A tryptophan near the N-terminus stood out in this site on a bacterial HicA family toxin, part of a type II toxin-antitoxin system. The site also spanned an alanine- and glycine-rich helical stretch and neighbouring strands. All structures and outcomes here were computer predictions, with nothing measured at the bench.

Target: MPWSQLPRISGREAIGSLERLGFRIDRQNGSHVFLERVRAVDQIDRCSVPRHDELALGTLAAGILRPANVTLEEFKDNL

Starting 90-residue minibinder: DEKEEARENLENFYEEQLEKLEAEDEDDLEDVFFDIAHKFLDKLPEEADNETVSYIFKEAFRPDFTREEYEEMIKELYENVLEEILKELQ

Folding the sequences together gives this model.
């Protein structure tokens, strides 16, 4: 995933794109929002999005998109 | 030396995060782990190889991890992030 193509966005903006991709908020606390997307009976995507005004690119790429099985293209298409 | 300073700084940070995890109740371990894990990911250099750290994040959503297992995952995050930082410096 080329980091030069990653958007510099807030956690709120990332959550918006993830929701349009079928994720739903599972739970949240003051620091993080946890989301999940059920694709099939035994295929559940999960991620944790920090409540930051601008997400670090490593967090977006490695901590959110890659673990949740979300491509950069589909994520950006839904911003 | 930039490499030596970076190693010392990240090691000190790692030790501080382990102390945070050790101080928490068992009921809060998952939330504390993800807070710590995101802080390690914030330290990755741009374009770093992140396959291993992403796998750790993916696996951490499974229930029933012990404190020791969370500590092992944090250690793995630390080691991989350090490796990438040192690669960037030379």
């Amino acid at each position: 995933m080329p980091w030069s193509q990653l958007p510099r966005i807030s956690g709120r903006e990332a959550i918006g794109s993830l929701e349009r991709l079928g994720f739903r908020i599972d739970r949240q606390n003051g620091s993080h929002v946890f989301l999940e997307r059920v694709r099939a009976v035994d295929q559940i995507d999960r991620c944790s999005v920090p409540r930051h005004d601008e997400l670090a690119l490593g967090t977006l790429a490695a901590g959110i998109l890659r673990p949740a099985n979300v491509t950069l293209e589909e994520f950006k298409d839904n911003l | 030396d930039e490499k030596e300073e970076a190693r010392e700084n990240l090691e000190n940070f790692y030790e501080e995060q382990l102390e945070k995890l050790e101080a928490e109740d068992e009921d809060d371990l998952e939330d504390v782990f993800f807070d710590i894990a995101h802080k390690f990911l914030d330290k990755l250099p741009e374009e770093a190889d992140n396959e291993t750290v992403s796998y750790i994040f993916k696996e951490a959503f499974r229930p029933d991890f012990t404190r020791e297992e969370y500590e092992e995952m944090i250690k793995e995050l630390y080691e991989n992030v350090l490796e990438e930082i040192l690669k960037e410096l030379q």

The binder met the target through helices 2 and 3 and the loop between them. Each design was compared with the parent sequence, meaning the best one up to that point.

A48G, in the binder's loop, left the modelled interaction about the same, and the parent sequence stayed. The alanine had only grazed target W3, and glycine made no lasting contact. Binder E47 also lost hold of W3, at no evident cost.

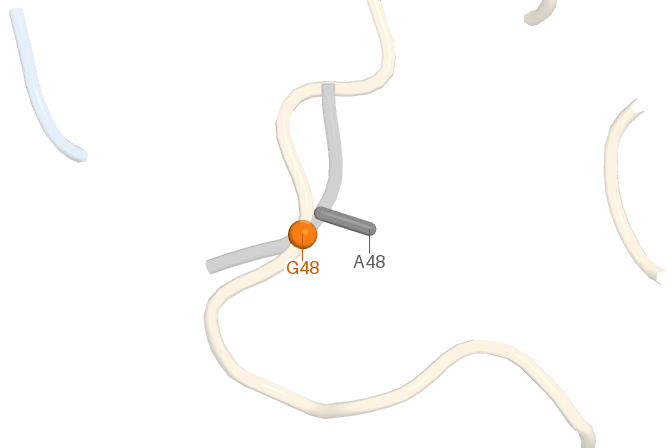
A48G, with no target residue near enough to draw; close-ups show old side chains in gray, new ones in orange and target residues in blue. Dashes in these pictures mark polar contacts in a single prediction; the discussion ignores those that don't recur across predictions.

D42W/N50M was expected to hurt and was dropped. In helix 2, D42 had hydrogen-bonded to target T59, while N50 in helix 3 had bonded to target R66. With both swapped for larger, greasier residues, the binder could not be placed reliably, so neither could be singled out.

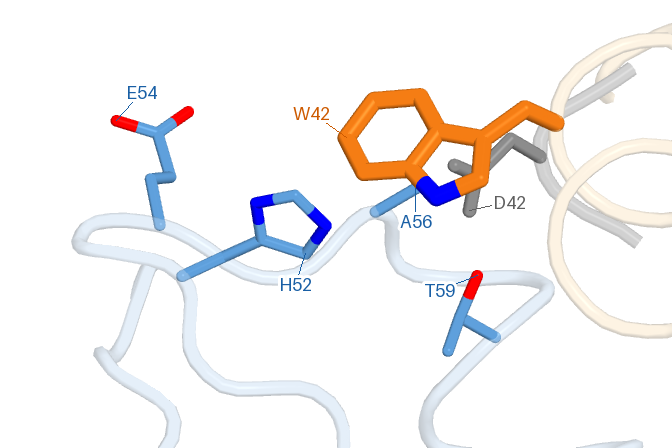
D42W with target H52, E54, A56 and T59.

With E47D/F61N, the modelled interaction got stronger, and this became the parent sequence. F61 in helix 3 had rested against target F34 and R46 through S48. Asparagine hydrogen-bonded to the backbone of R46 and S48 and to the S48 side chain, while binder D47 gave up the loop's contacts with target P2, W3 and S4. An amide plausibly suited the exposed strand backbone, though the two replacements were not separated.

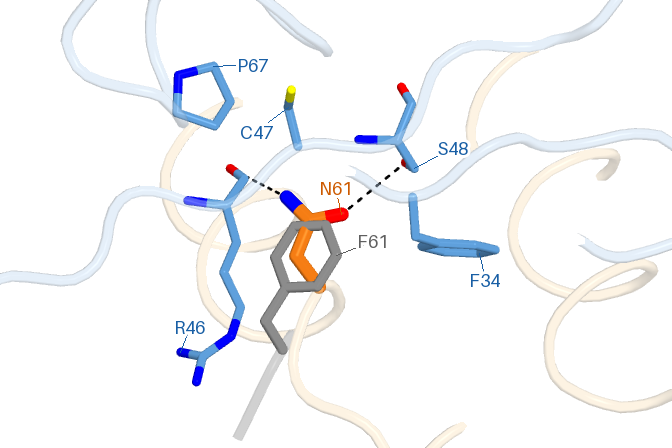
F61N with target F34, R46, C47, S48 and P67.

E30I/S54D weakened the modelled interaction and was discarded. Isoleucine in helix 2 still touched target F34 but could not keep the salt bridge to target R27. In helix 3, D54 traded serine's hydrogen bond to the target A62 backbone for a salt bridge with target R66. Either change could have been responsible.

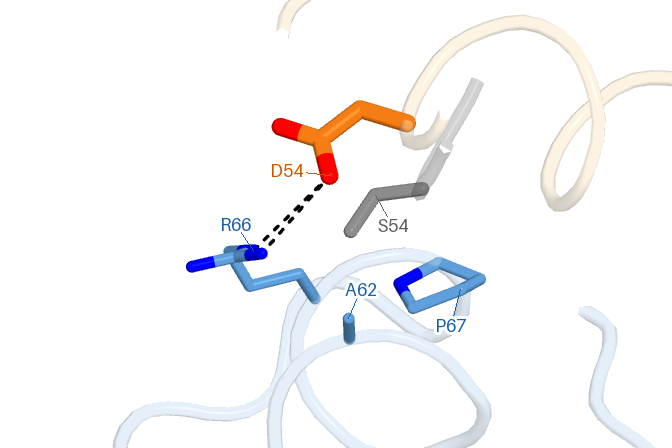
S54D with target A62, R66 and P67.

N50I was expected to help and was carried forward. Isoleucine gave up the hydrogen bond to target R66 but nestled among target W3, A61, A62 and R66, and binder E51 gained a salt bridge to that arginine. This largely nonpolar patch apparently preferred a hydrocarbon to an amide.

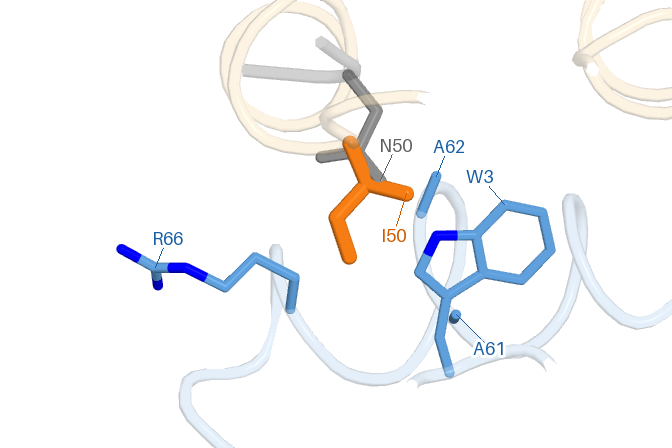
N50I with target W3, A61, A62 and R66.

The loop replacements E46D/D47E/A48L made the modelled interaction much weaker and were not kept. Binder A48's backbone hydrogen bond to target W3 disappeared, and leucine found nothing in its place. Positions 46 and 47 had little contact before or after, so the size of the loss was only partly explained.

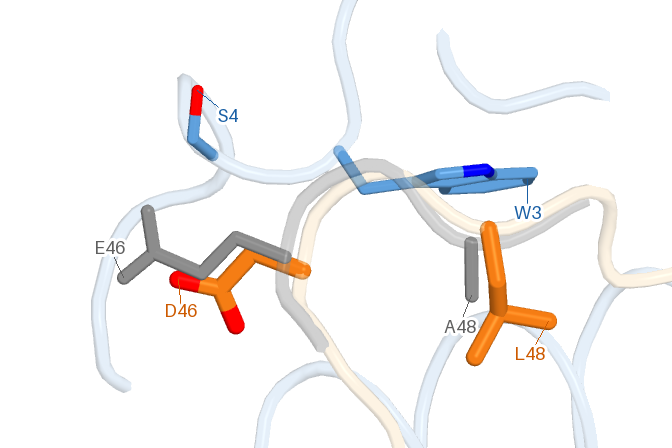
E46D and A48L with target W3 and S4.

S54E was expected to hurt badly, so serine stayed. Glutamate formed a salt bridge with target R66 but lost the hydrogen bond to the target A62 backbone. An attractive charge evidently could not stand in for a small hydroxyl lying close against the helix.

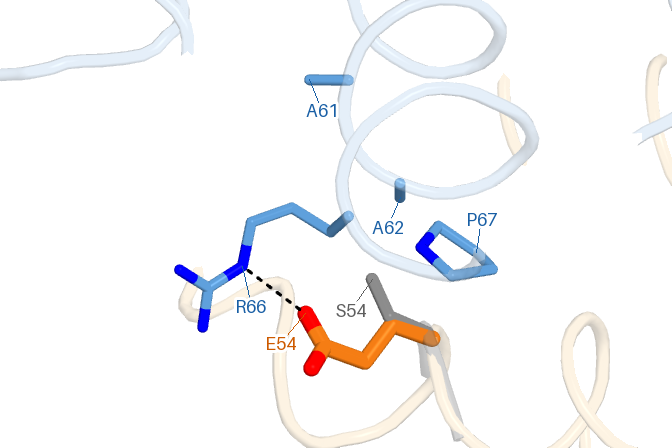
S54E with target A61, A62, R66 and P67.

L41A, in helix 2, made the modelled interaction much stronger and joined the parent sequence. Leucine had pressed against target G58, T59 and A62, whereas alanine only brushed the first two. Meanwhile, binder E46 gained a hydrogen bond to target S4, and binder D47 reached target P2 and the W3 backbone. Removing bulk may have let the loop settle closer.

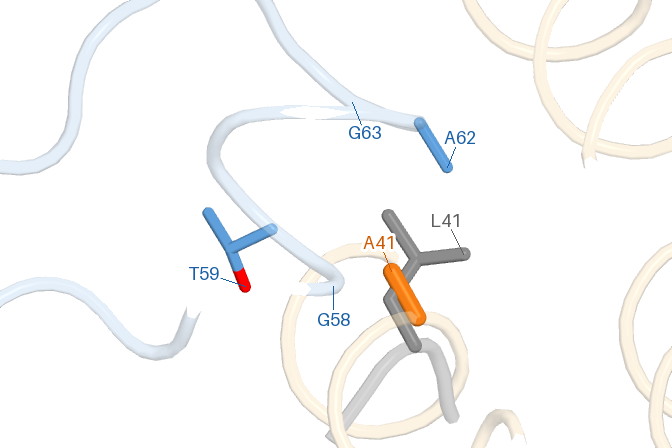
L41A with target G58, T59, A62 and G63.

For D31W, also in helix 2, the modelled interaction got weaker, and the design was set aside. Aspartate had hydrogen-bonded to target N29, S31 and H32. Tryptophan spread from target R27 to F34 but made none of those bonds, suggesting that this polar turn valued acceptors over covered area.

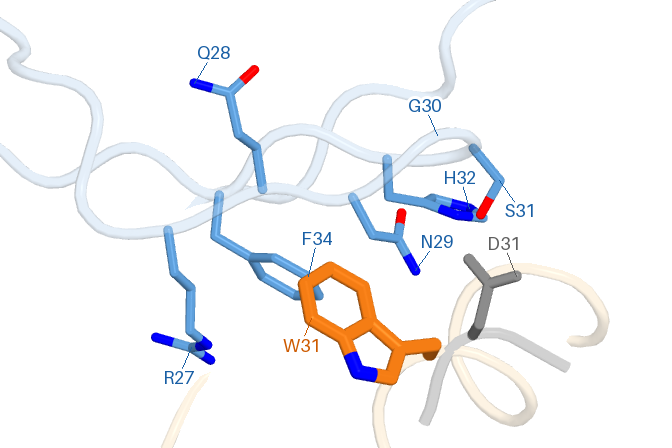
D31W with target R27 through H32 and F34.

D1S/H38F/L77Q was expected to help and became the parent sequence. H38 in helix 2 had touched target P50 and T59; phenylalanine kept both and added H32, G63 and I64. Binder positions 1 and 77 lay outside the interface. A better-filled hydrophobic pocket was the likeliest explanation, although H38F was never tried alone.

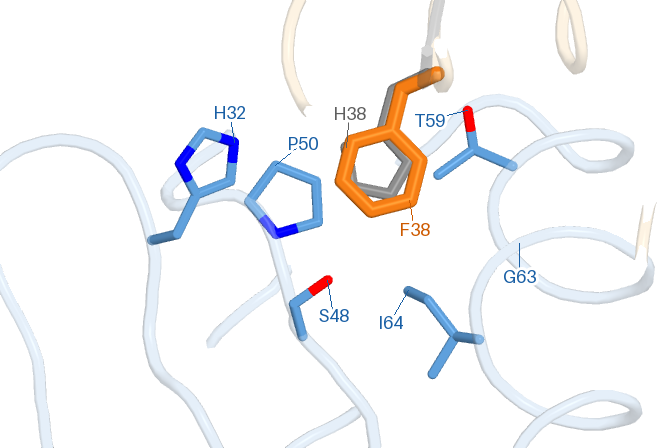
H38F with target H32, S48, P50, T59, G63 and I64.

S54V greatly weakened the modelled interaction and was rejected. No dependable binding arrangement emerged. Valine had no hydroxyl to offer the target A62 backbone, and its branch may have crowded the spot beside target R66 and P67.

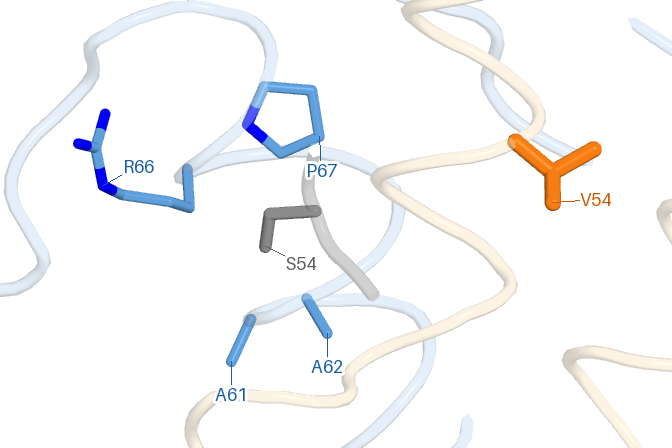
S54V, laid onto the earlier design's pose, with target A61, A62, R66 and P67.

D35Q was expected to hurt severely, and the parent sequence stood. This helix 2 aspartate had hydrogen-bonded to target H32, and with glutamine the binder's placement became uncertain. The short reach or negative charge may have mattered, though one bond hardly explained so much.

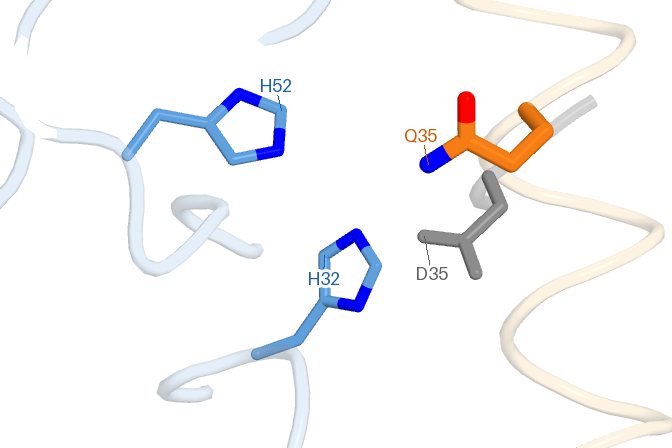
D35Q with target H32 and H52.

With E30L, the modelled interaction became far weaker, so glutamate was retained. Leucine preserved the contact with target F34 but lost the salt bridge to target R27. As with the earlier isoleucine, the missing charge pair was the probable cost.

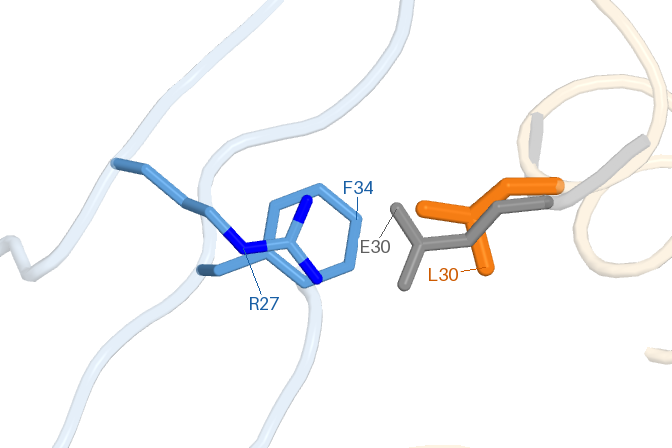
E30L with target R27 and F34.

F57L, in helix 3, made no appreciable difference to the modelled interaction and was not adopted. Leucine covered target G63 and P67 as phenylalanine had, so this shallow surface seemed not to need a ring.

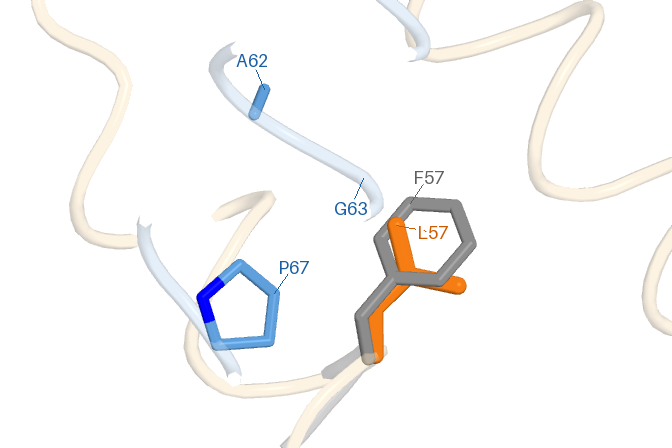
F57L with target A62, G63 and P67.

E46D on its own was predicted to be neutral, leaving the parent sequence in place. The shorter acid still touched target S4 but lost its hydrogen bond there, which therefore looked dispensable. This cast suspicion on D47E or A48L in the earlier loop design, although the background had since changed.

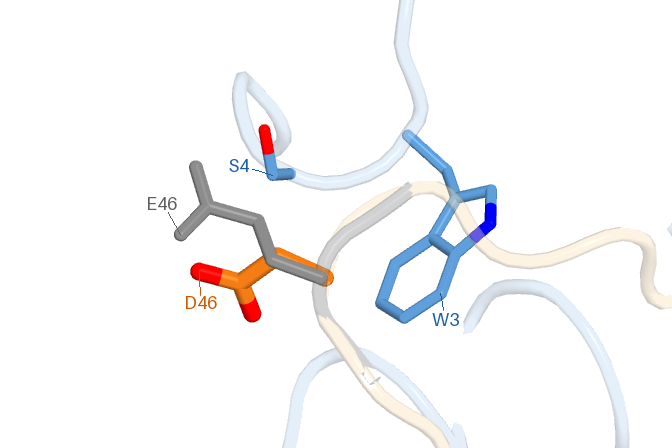
E46D with target W3 and S4.

S54Y was expected to hurt greatly and was dropped. Tyrosine touched only target P67, the bond to the target A62 backbone vanished, and binder L44 and E46 came away from target W3 and S4. Every replacement tried here was larger than serine, pointing to tight space as well as a needed hydrogen bond.

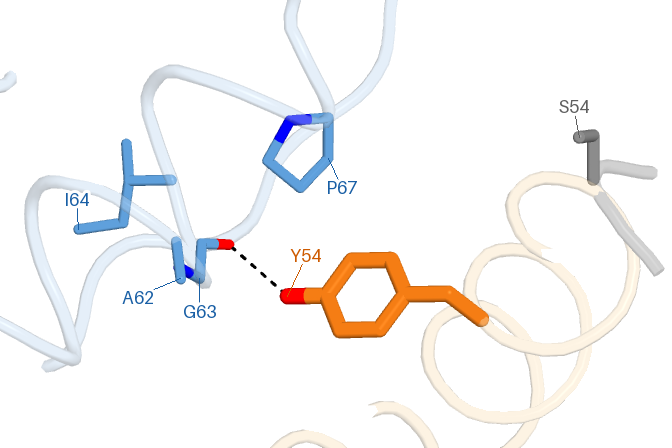
S54Y, with the old binder laid onto the new pose, beside target A62, G63, I64 and P67.

L44I/E46L left the modelled interaction much weaker and was not kept. Both new loop residues touched target W3, but binder D47 lost its contact with target P2 and its hydrogen bonds to the W3 and S4 backbone. The pair may have pulled the loop out of register.

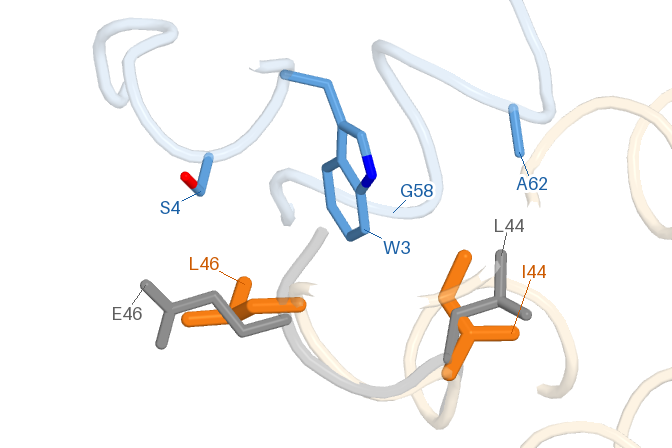
L44I and E46L with target W3, S4, G58 and A62.

R62L, in the loop after helix 3, was expected to hurt considerably, and arginine stayed. It had merely skimmed target R46, and leucine made no steady contact, so local contacts did not explain the result. Binder F38 did lose touch with target I64, hinting at a wider shift.

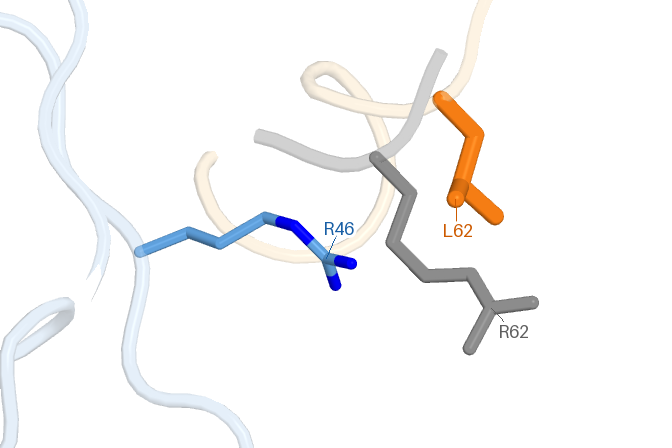
R62L with target R46.

F34Y, in binder helix 2, left the modelled interaction essentially unchanged and was not carried forward. Tyrosine lay against target H32, F34 and S48 just as phenylalanine had, so the extra hydroxyl seemed to be tolerated without adding anything.

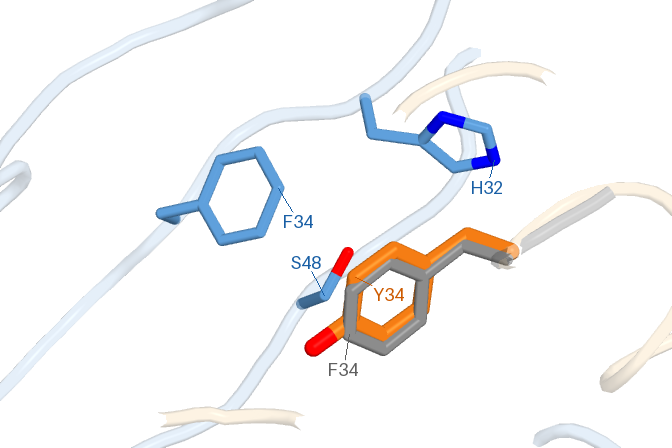
F34Y with target H32, F34 and S48.

The best design overall carried D1S/H38F/L41A/E47D/N50I/F61N/L77Q. Its modelled interaction was far stronger than the starting one, and its interface was predicted with confidence.

Final sequence: SEKEEARENLENFYEEQLEKLEAEDEDDLEDVFFDIAFKFADKLPEDADIETVSYIFKEANRPDFTREEYEEMIKEQYENVLEEILKELQ

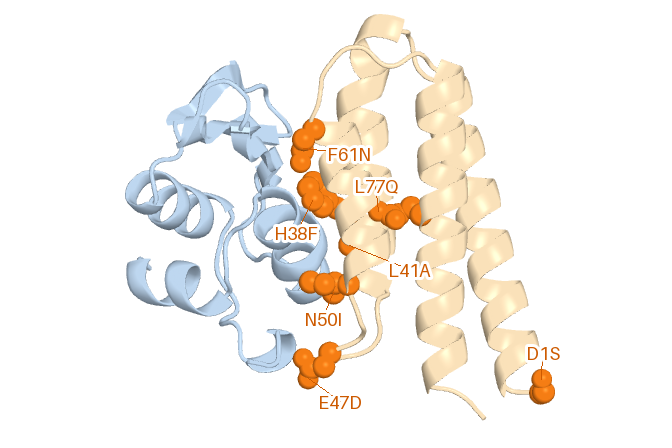
The whole final complex, with the target pale blue, the binder pale orange and side chains that differ from the start as orange spheres.

For this target, the predictions favored hydrophobic side chains in a few well-fitted places: binder F38 in the pocket around target P50, T59 and I64, and binder I50 between target W3 and the helix. Binder position 34 accepted either phenylalanine or tyrosine, and position 57 either phenylalanine or leucine. Against the target helix, they favored small residues, with alanine at binder position 41 and serine at 54 to bond to the target A62 backbone.

Along the strands and turn, they favored acids at binder positions 30, 31 and 35, facing target R27, N29 and H32. Binder N61 by the target R46 to S48 strand and D47 by the target's N-terminus completed the polar contacts, though their benefit was only seen as a pair. The changes to avoid, by these predictions, were enlarging binder position 54, removing those three acids, replacing binder R62 with leucine, and remodelling the loop near target W3 with added hydrophobic bulk.